# Fitting a nanobody to a RelE/ParE family toxin

The surface this nanobody covers consists of a helical face, mixing hydrophobic and charged side chains, and a neighbouring strand near the N-terminus. It belongs to the target, a RelE/ParE family toxin from a type II toxin-antitoxin system.

Target sequence: MKREIIAYKGYFKEFFENLDAGTQDKILYVLMLLQTQDRIPLKFMRLIEEGLYELRIEYQSNIYRIFFCFDEGRIVILFNGFQKKTEKTPKKEIDKAKILRKEYYGSKNK

Starting nanobody: AVQLQASGGGFVQPGGSLRLSCAASGFTSGIYLTGWFRQAPGKEREFVSAISHPTGSTYYADSVKGRFTISRDNSKNTVYLQMNSLRAEDTATYYCARRELIFSDDDYAVRITNVWGQGTQVTVSS

This is the structural model for those sequences.
Amino acid sequence: MKREIIAYKGYFKEFFENLDAGTQDKILYVLMLLQTQDRIPLKFMRLIEEGLYELRIEYQSNIYRIFFCFDEGRIVILFNGFQKKTEKTPKKEIDKAKILRKEYYGSKNK
Amino acid sequence: AVQLQASGGGFVQPGGSLRLSCAASGFTSGIYLTGWFRQAPGKEREFVSAISHPTGSTYYADSVKGRFTISRDNSKNTVYLQMNSLRAEDTATYYCARRELIFSDDDYAVRITNVWGQGTQVTVSS
């Protein structure tokens, strides 16, 4: 096992639980690759900015994104996710992920 | 707790076929993957194929697409890997695995469970 995967608070859980079973198992598959493989296909993962990544999930023409970062010691921290219906709201969700990442690292320093 | 038993390995000539079985003891409700990893001597364990529950979606490593087919029989709680057009590079110990995403009781932490079966040897040689 290459990495440990954790979620920061309930953001990922709330997103995940509202998805259909097919999308859920596709997400589990991509998370399994992230957990076990040194590299995953670029179609599943993209760098947003230094220290912030998105998982890219497609299922039956529906598009989903999940933001995450790495922490030292091979830890993946999942943040918010959303369904991409148009190009309109990526900035709002990216800004949320930046805030959550800052909160996560801030809580470690206290 | 779920236990996995892999079987069906053996010796086969190049171009031949084998069918692996992964029998699970116990049932898991919810979303999980059952699949196969393989490990050749001196190499790390690599992903081969997986099938999801309940939807039955299938996933394959690029190296086996078109040659291997994963399937399931829910009445027997068993997953199969049909391996056709076998090549020398398919020689490995094959491991059945099951993965389930669970949330912990506190802080909504996510865990992906990792249950391994015993390996079954596949040897492809002239």

Numbering runs sequentially along each chain, not by an antibody scheme. The binder uses its three variable loops (CDR1, CDR2 and CDR3) and part of its framework. All structures and changes in binding here come from computation, not experiment.

## 1. p.Phe103Ile, p.Ala109Ser

This CDR3 pair is expected to help, and it becomes the running best. Binder position 103 trades target Phe12 for Glu17. Ser109, unlike the barely engaged alanine, hydrogen-bonds to the target backbone at Ala7 and Lys9, which may anchor the loop.

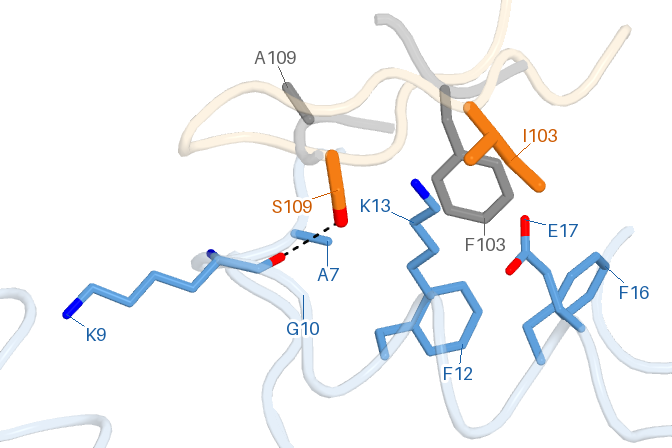
Substitutions p.Phe103Ile and p.Ala109Ser (old side chains gray, new orange) beside target Ala7, Lys9, Lys13 and Phe16 (blue). Dashes in these pictures mark polar contacts in a single prediction; some don't hold up in repeat predictions, and the text doesn't count them.

## 2. p.Ile103Tyr, p.Tyr108Asp

Together, these substitutions are predicted to be damaging. Binder Asp108 gains a salt bridge to target Lys13 but gives up the ring's packing against target Ile6 and Tyr104, while position 103 loses target Phe16. The new charge pair apparently cannot compensate.

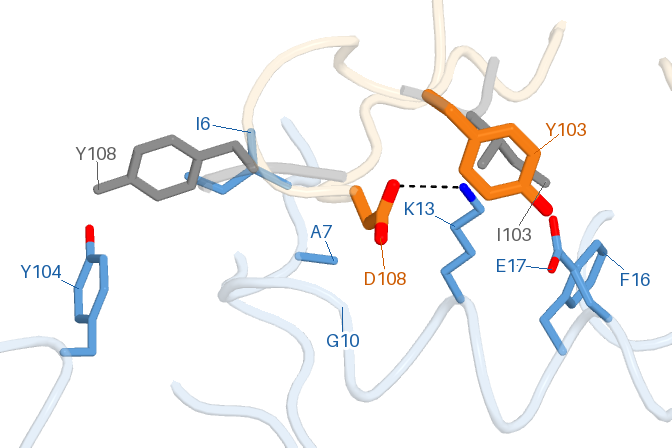
Substitutions p.Ile103Tyr and p.Tyr108Asp near target Ile6, Lys13, Phe16 and Tyr104.

## 3. p.His53Arg, p.Arg99Leu, p.Thr113Asn

The trio is predicted to be advantageous and is carried forward. In CDR3, Leu99 keeps arginine's contact with target Met32 while dropping its hydrogen bond to Gln35. Binder Arg53 and Asn113 hardly engage, so removing a charge beside a hydrophobic patch is a plausible, though untested, explanation.

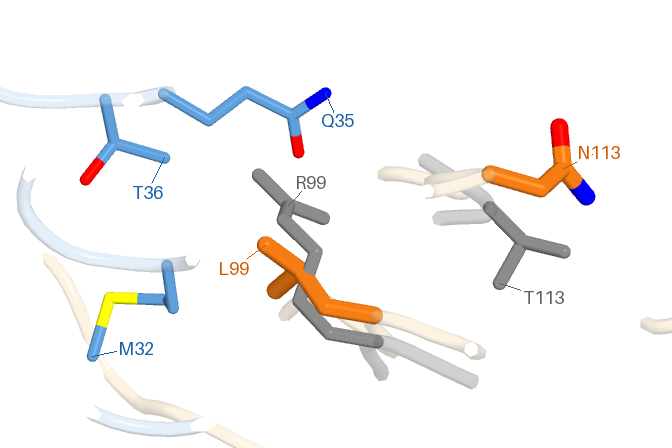
Substitutions p.Arg99Leu and p.Thr113Asn with target Met32, Gln35 and Thr36.

## 4. p.Tyr59Ile, p.Ile103Lys, p.Ser104Gln, p.Ile112Leu

This set is expected to hurt badly. In CDR2, Ile59 loses tyrosine's contact with target Lys26, and in CDR3, Lys103 gives up packing against target Lys13 and Glu17. Binder Gln104 stays peripheral and Leu112 preserves its backbone bonds, so lost packing may be responsible.

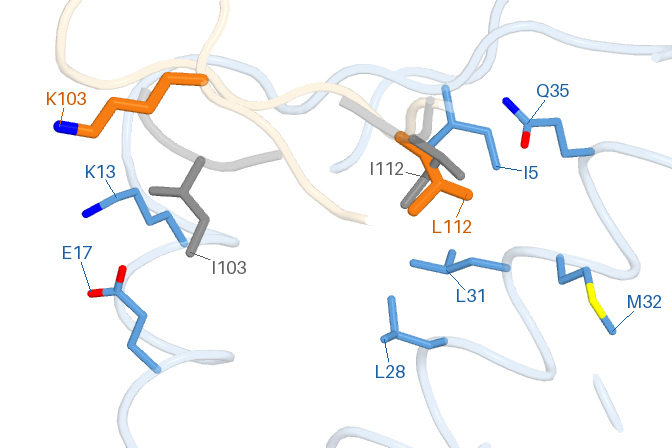
Substitutions p.Ile112Leu and p.Ile103Lys with target Ile5, Lys13, Glu17 and Leu31.

## 5. p.Thr55Gly, p.Tyr108Gly, p.Asn114Pro

These substitutions are predicted to be tolerated, leaving the running best unchanged. The glycines shed contacts with target Asp25, Ile6 and Tyr8, and the proline exchanges a hydrogen bond to target Gln35 for contact with Met1. A new salt bridge from binder Arg53 to target Asp25 may offset the losses.

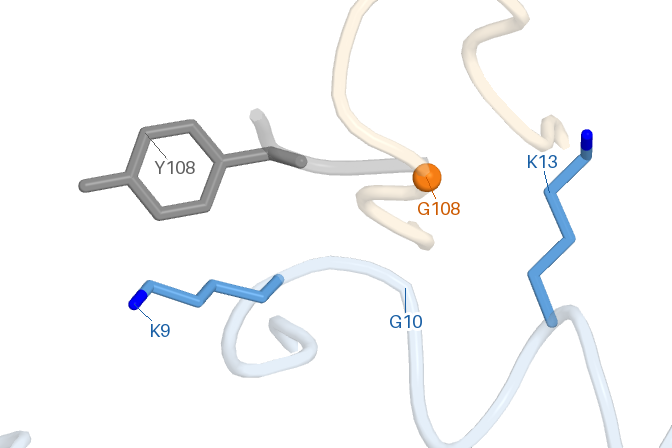
Substitution p.Tyr108Gly near target Lys9, Gly10 and Lys13, with the old binder overlaid on the new pose.

## 6. p.Thr55Gly, p.Leu99Tyr, p.Tyr108Gly, p.Asn114Pro

The previous set plus a tyrosine is expected to make little difference and is not kept. Binder Tyr99 retains target Met32 and reaches Thr36, suggesting room for a ring. Binder Arg53 again pairs with target Asp25 as position 55 lets go.

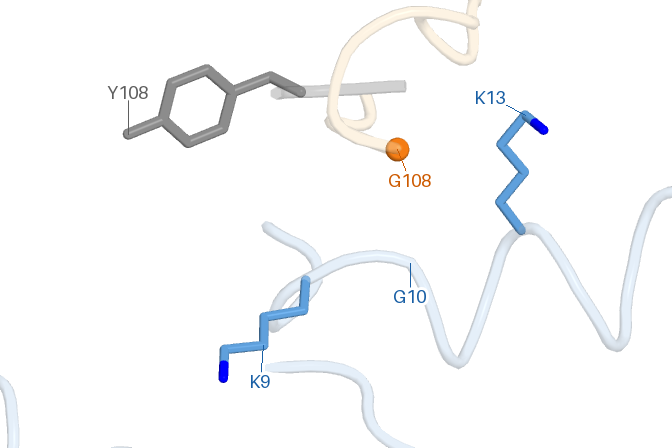
Substitution p.Tyr108Gly beside target Lys9, Gly10 and Lys13, with the old binder superimposed.

## 7. p.Tyr59Ile, p.Tyr108Trp, p.Ser109Phe, p.Arg111Phe

This combination is predicted to be severely damaging. Binder Trp108 and Phe111 only graze the target strand that their predecessors lie against, and Phe109 lacks the hydroxyl to bond with the backbone of target Lys9. Binder Ile59 again loses target Lys26, so the aromatics may not be solely to blame.

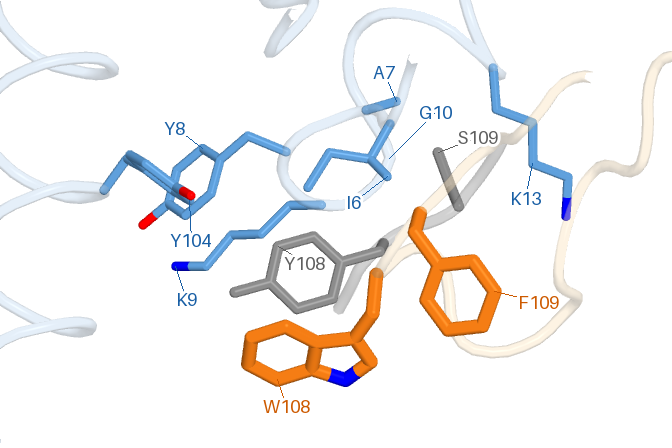
Substitutions p.Tyr108Trp and p.Ser109Phe along target Ile6 to Gly10.

## 8. p.Tyr59Trp, p.Leu101Met, p.Ile103Lys

The prediction is neutral, and the running best stands. Binder Trp59 keeps target Tyr29 while shifting from Lys26 to Asp25, and binder Met101 adds target Phe12. That extra packing may balance the likely repulsion between binder Lys103 and target Lys13.

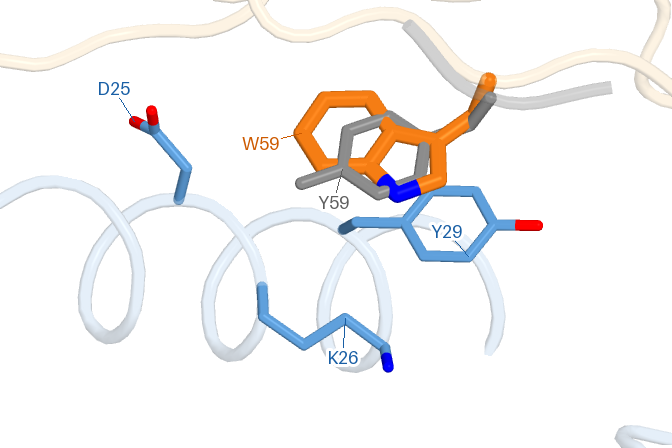
Substitution p.Tyr59Trp with target Asp25, Lys26 and Tyr29.

## 9. p.Leu33Ile, p.Ile103Phe

The pair is expected to hurt. In CDR1, Ile33 meets target Leu28, Tyr29 and Met32 just as leucine does, while binder Phe103 swaps target Glu17 for Phe16. Binder Ser109 loses its backbone bond to target Ala7, but the contacts offer no clear explanation.

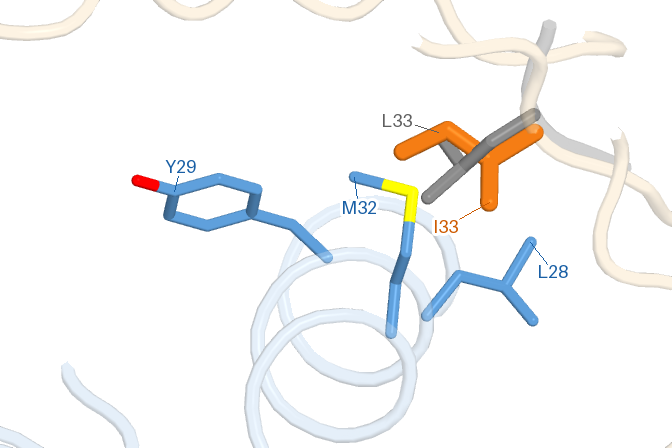
Substitution p.Leu33Ile with target Leu28, Tyr29 and Met32.

## 10. p.Ile103Tyr, p.Asp105Met, p.Ile112Asn

These CDR3 substitutions are predicted to be highly damaging. Binder Met105 forfeits the salt bridge to target Lys13, and binder Tyr103 loses target Glu17. Binder Asn112 adds a hydrogen bond to target Ile5, but its polar amide probably suits these hydrophobic surroundings poorly.

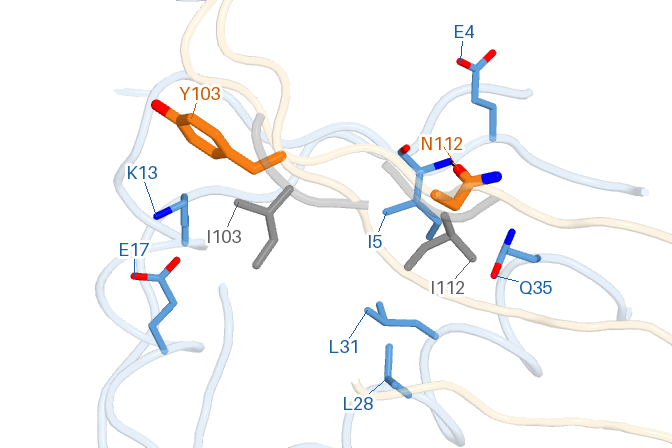
Substitutions p.Ile112Asn and p.Ile103Tyr with target Ile5, Lys13, Glu17 and Gln35.

## 11. p.Ser52Lys, p.Tyr59Trp

This CDR2 pair is expected to hurt greatly. Binder Lys52 replaces serine's hydrogen bond to target Asp25 with a salt bridge, but CDR1 loses contact with target Phe16 and Tyr29. Since Trp59 appears in the neutral step 8, crowding by the long lysine is the likelier cause.

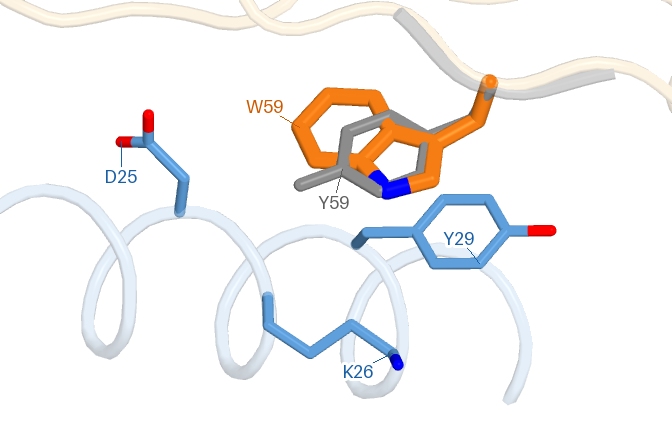
Substitution p.Tyr59Trp beside target Asp25, Lys26 and Tyr29.

## 12. p.Ile31Val, p.Ser57Gly, p.Ile103Val, p.Ser109Thr

As a group, these are predicted to be damaging. The shorter binder Val31 and Val103 find other partners but lose target Phe16 and Glu17, respectively, and binder Gly57 makes no lasting contact. Thr109 loses both of serine's hydrogen bonds to the target, perhaps because its branched side chain shifts the loop.

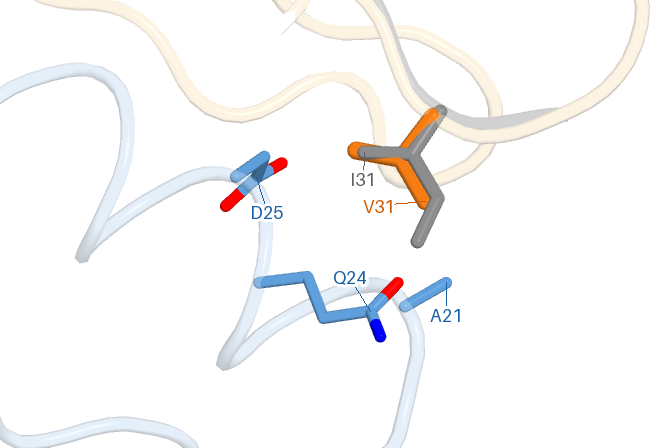
Substitution p.Ile31Val near target Ala21, Gln24 and Asp25, with the old binder overlaid.

## 13. p.Leu33Arg, p.Ser57Ile, p.Ile103Leu, p.Arg111Lys

These substitutions are expected to hurt severely. Binder Arg33 pairs with target Asp25 but abandons Tyr29 and Met32, probably a poor trade on a hydrophobic patch. Binder Ile57 gains packing against target Asp25, whereas Leu103 and Lys111 in CDR3 almost disengage.

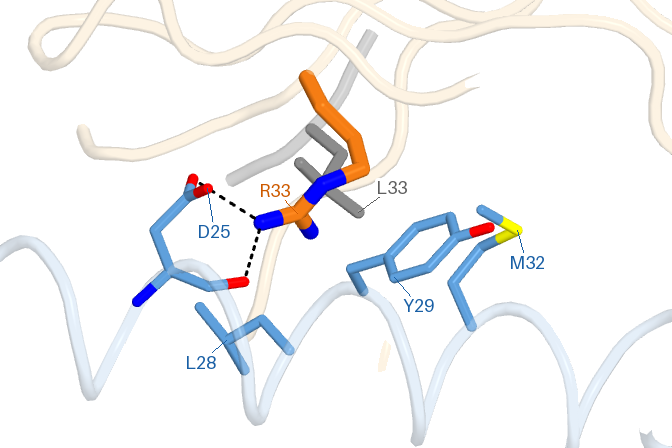
Substitution p.Leu33Arg with target Asp25, Leu28, Tyr29 and Met32.

## 14. p.Leu33Ile, p.Ile103Phe, p.Ile112Phe, p.Asn114Leu

Predicted to be advantageous, this set becomes the running best. Binder Phe112 gives up two backbone hydrogen bonds but nestles among target Ile5, Ile6, Ala7, Phe12, Leu31 and Leu78. Binder Leu114 replaces a hydrogen bond to target Gln35 with packing against it and Met1.

The first two substitutions are expected to hurt on their own (step 9), so the gain points to the last two, most plausibly through the ring filling a hydrophobic pocket.

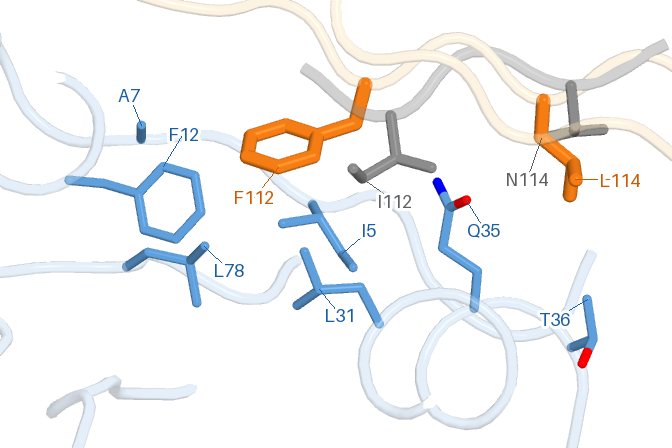
Substitutions p.Ile112Phe and p.Asn114Leu with target Ile5, Phe12, Leu31, Gln35 and Leu78.

## 15. p.Pro54Ser, p.Thr55Gly

This CDR2 pair is predicted to be tolerated but is not adopted. Both positions release their hold on target Asp25, and binder Ser52 and Ser57 lose their hydrogen bonds to it. Binder Arg53 may compensate by engaging target Asp25 and Gln24.

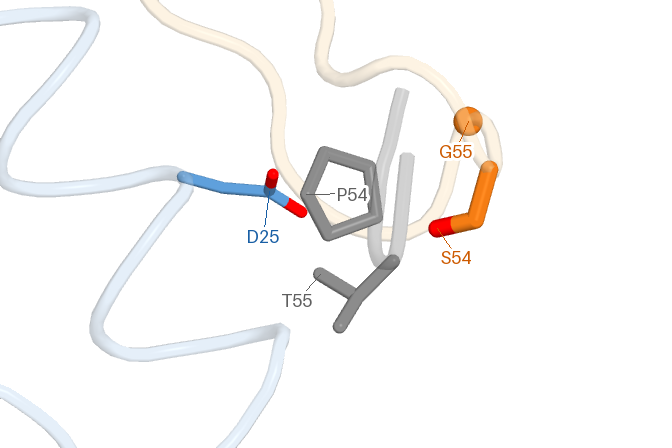
Substitutions p.Thr55Gly and p.Pro54Ser near target Asp25, with the old binder superimposed.

## 16. p.Ala50Asp, p.Ser57His, p.Leu99His, p.Leu114Tyr

The predicted effect is strongly damaging. Binder Asp50 puts a charge near target Tyr29 and Met32, where shedding water is probably costly. Binder His57 loses the hydrogen bond to target Asp25, and His99 loses target Leu31. New interactions from binder Tyr114 to target Gln35 and Thr36 apparently fall short of compensating.

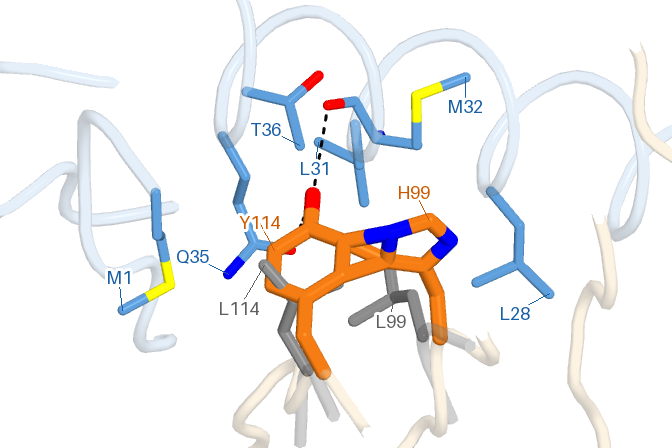
Substitutions p.Leu114Tyr and p.Leu99His with target Met1, Leu31, Met32 and Gln35.

## 17. p.Thr55Lys, p.Ser109Leu, p.Phe112Ile

This set is expected neither to help nor to hurt, so the running best stays. Binder Ile112 leaves most of the pocket but regains a backbone bond to target Gln35, and position 109 remains marginal. Binder Lys55 loses threonine's side-chain bond to target Asp25, while its neighbours add backbone bonds there. These gains may offset the missing ring.

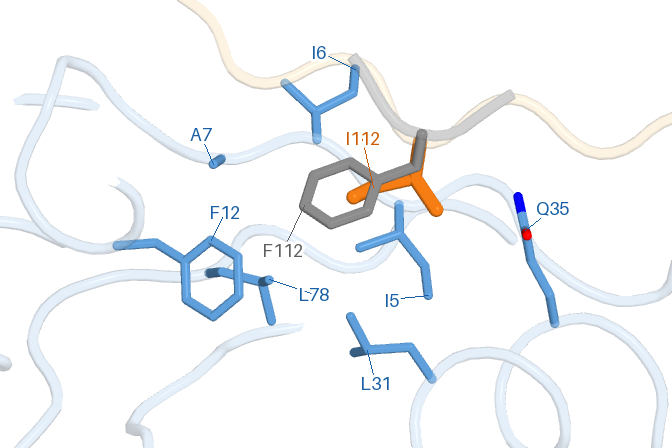
Substitution p.Phe112Ile with target Ile5, Phe12, Leu31, Gln35 and Leu78.

## What the target wants from a binder

The overall best design comes from step 14 and is predicted to bind far better than the start. It carries p.Leu33Ile, p.His53Arg, p.Arg99Leu, p.Ala109Ser, p.Ile112Phe, p.Thr113Asn and p.Asn114Leu, with Phe103 restored.

Final nanobody: AVQLQASGGGFVQPGGSLRLSCAASGFTSGIYITGWFRQAPGKEREFVSAISRPTGSTYYADSVKGRFTISRDNSKNTVYLQMNSLRAEDTATYYCARLELIFSDDDYSVRFNLVWGQGTQVTVSS

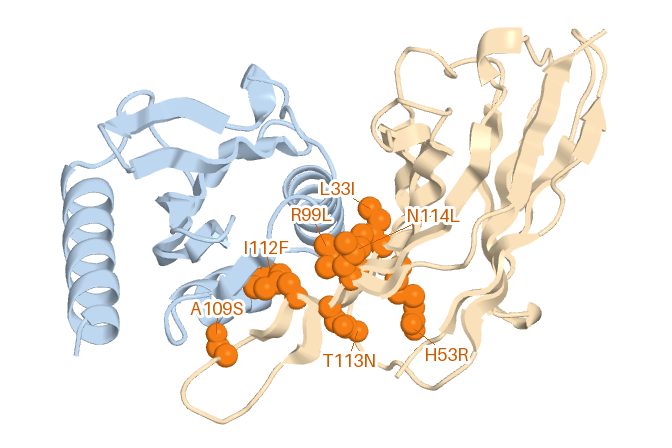
The final complex, with the target pale blue, the binder pale orange and side chains that differ from the start as orange spheres.

The predictions favor hydrophobic coverage of target Phe12, Phe16, Leu28, Tyr29, Leu31 and Met32. The binder supplies it through aliphatic side chains at 31, 33, 99, 101 and 110 and aromatic rings at 37, 47, 59 and 103. Binder Phe112 with Leu114 extends that coverage, although isoleucine at 112 is tolerated alongside other substitutions.

Around target Asp25, they favor small hydrogen-bonding residues at binder positions 52 and 57, with more freedom at 54 and 55. They disfavor combinations that put charge or polarity beside the hydrophobic face (binder 33, 50, 99 and 112), remove the ring at 59, or crowd the target strand with aromatics at 108, 109 and 111. A new salt bridge is not expected to pay reliably for lost packing.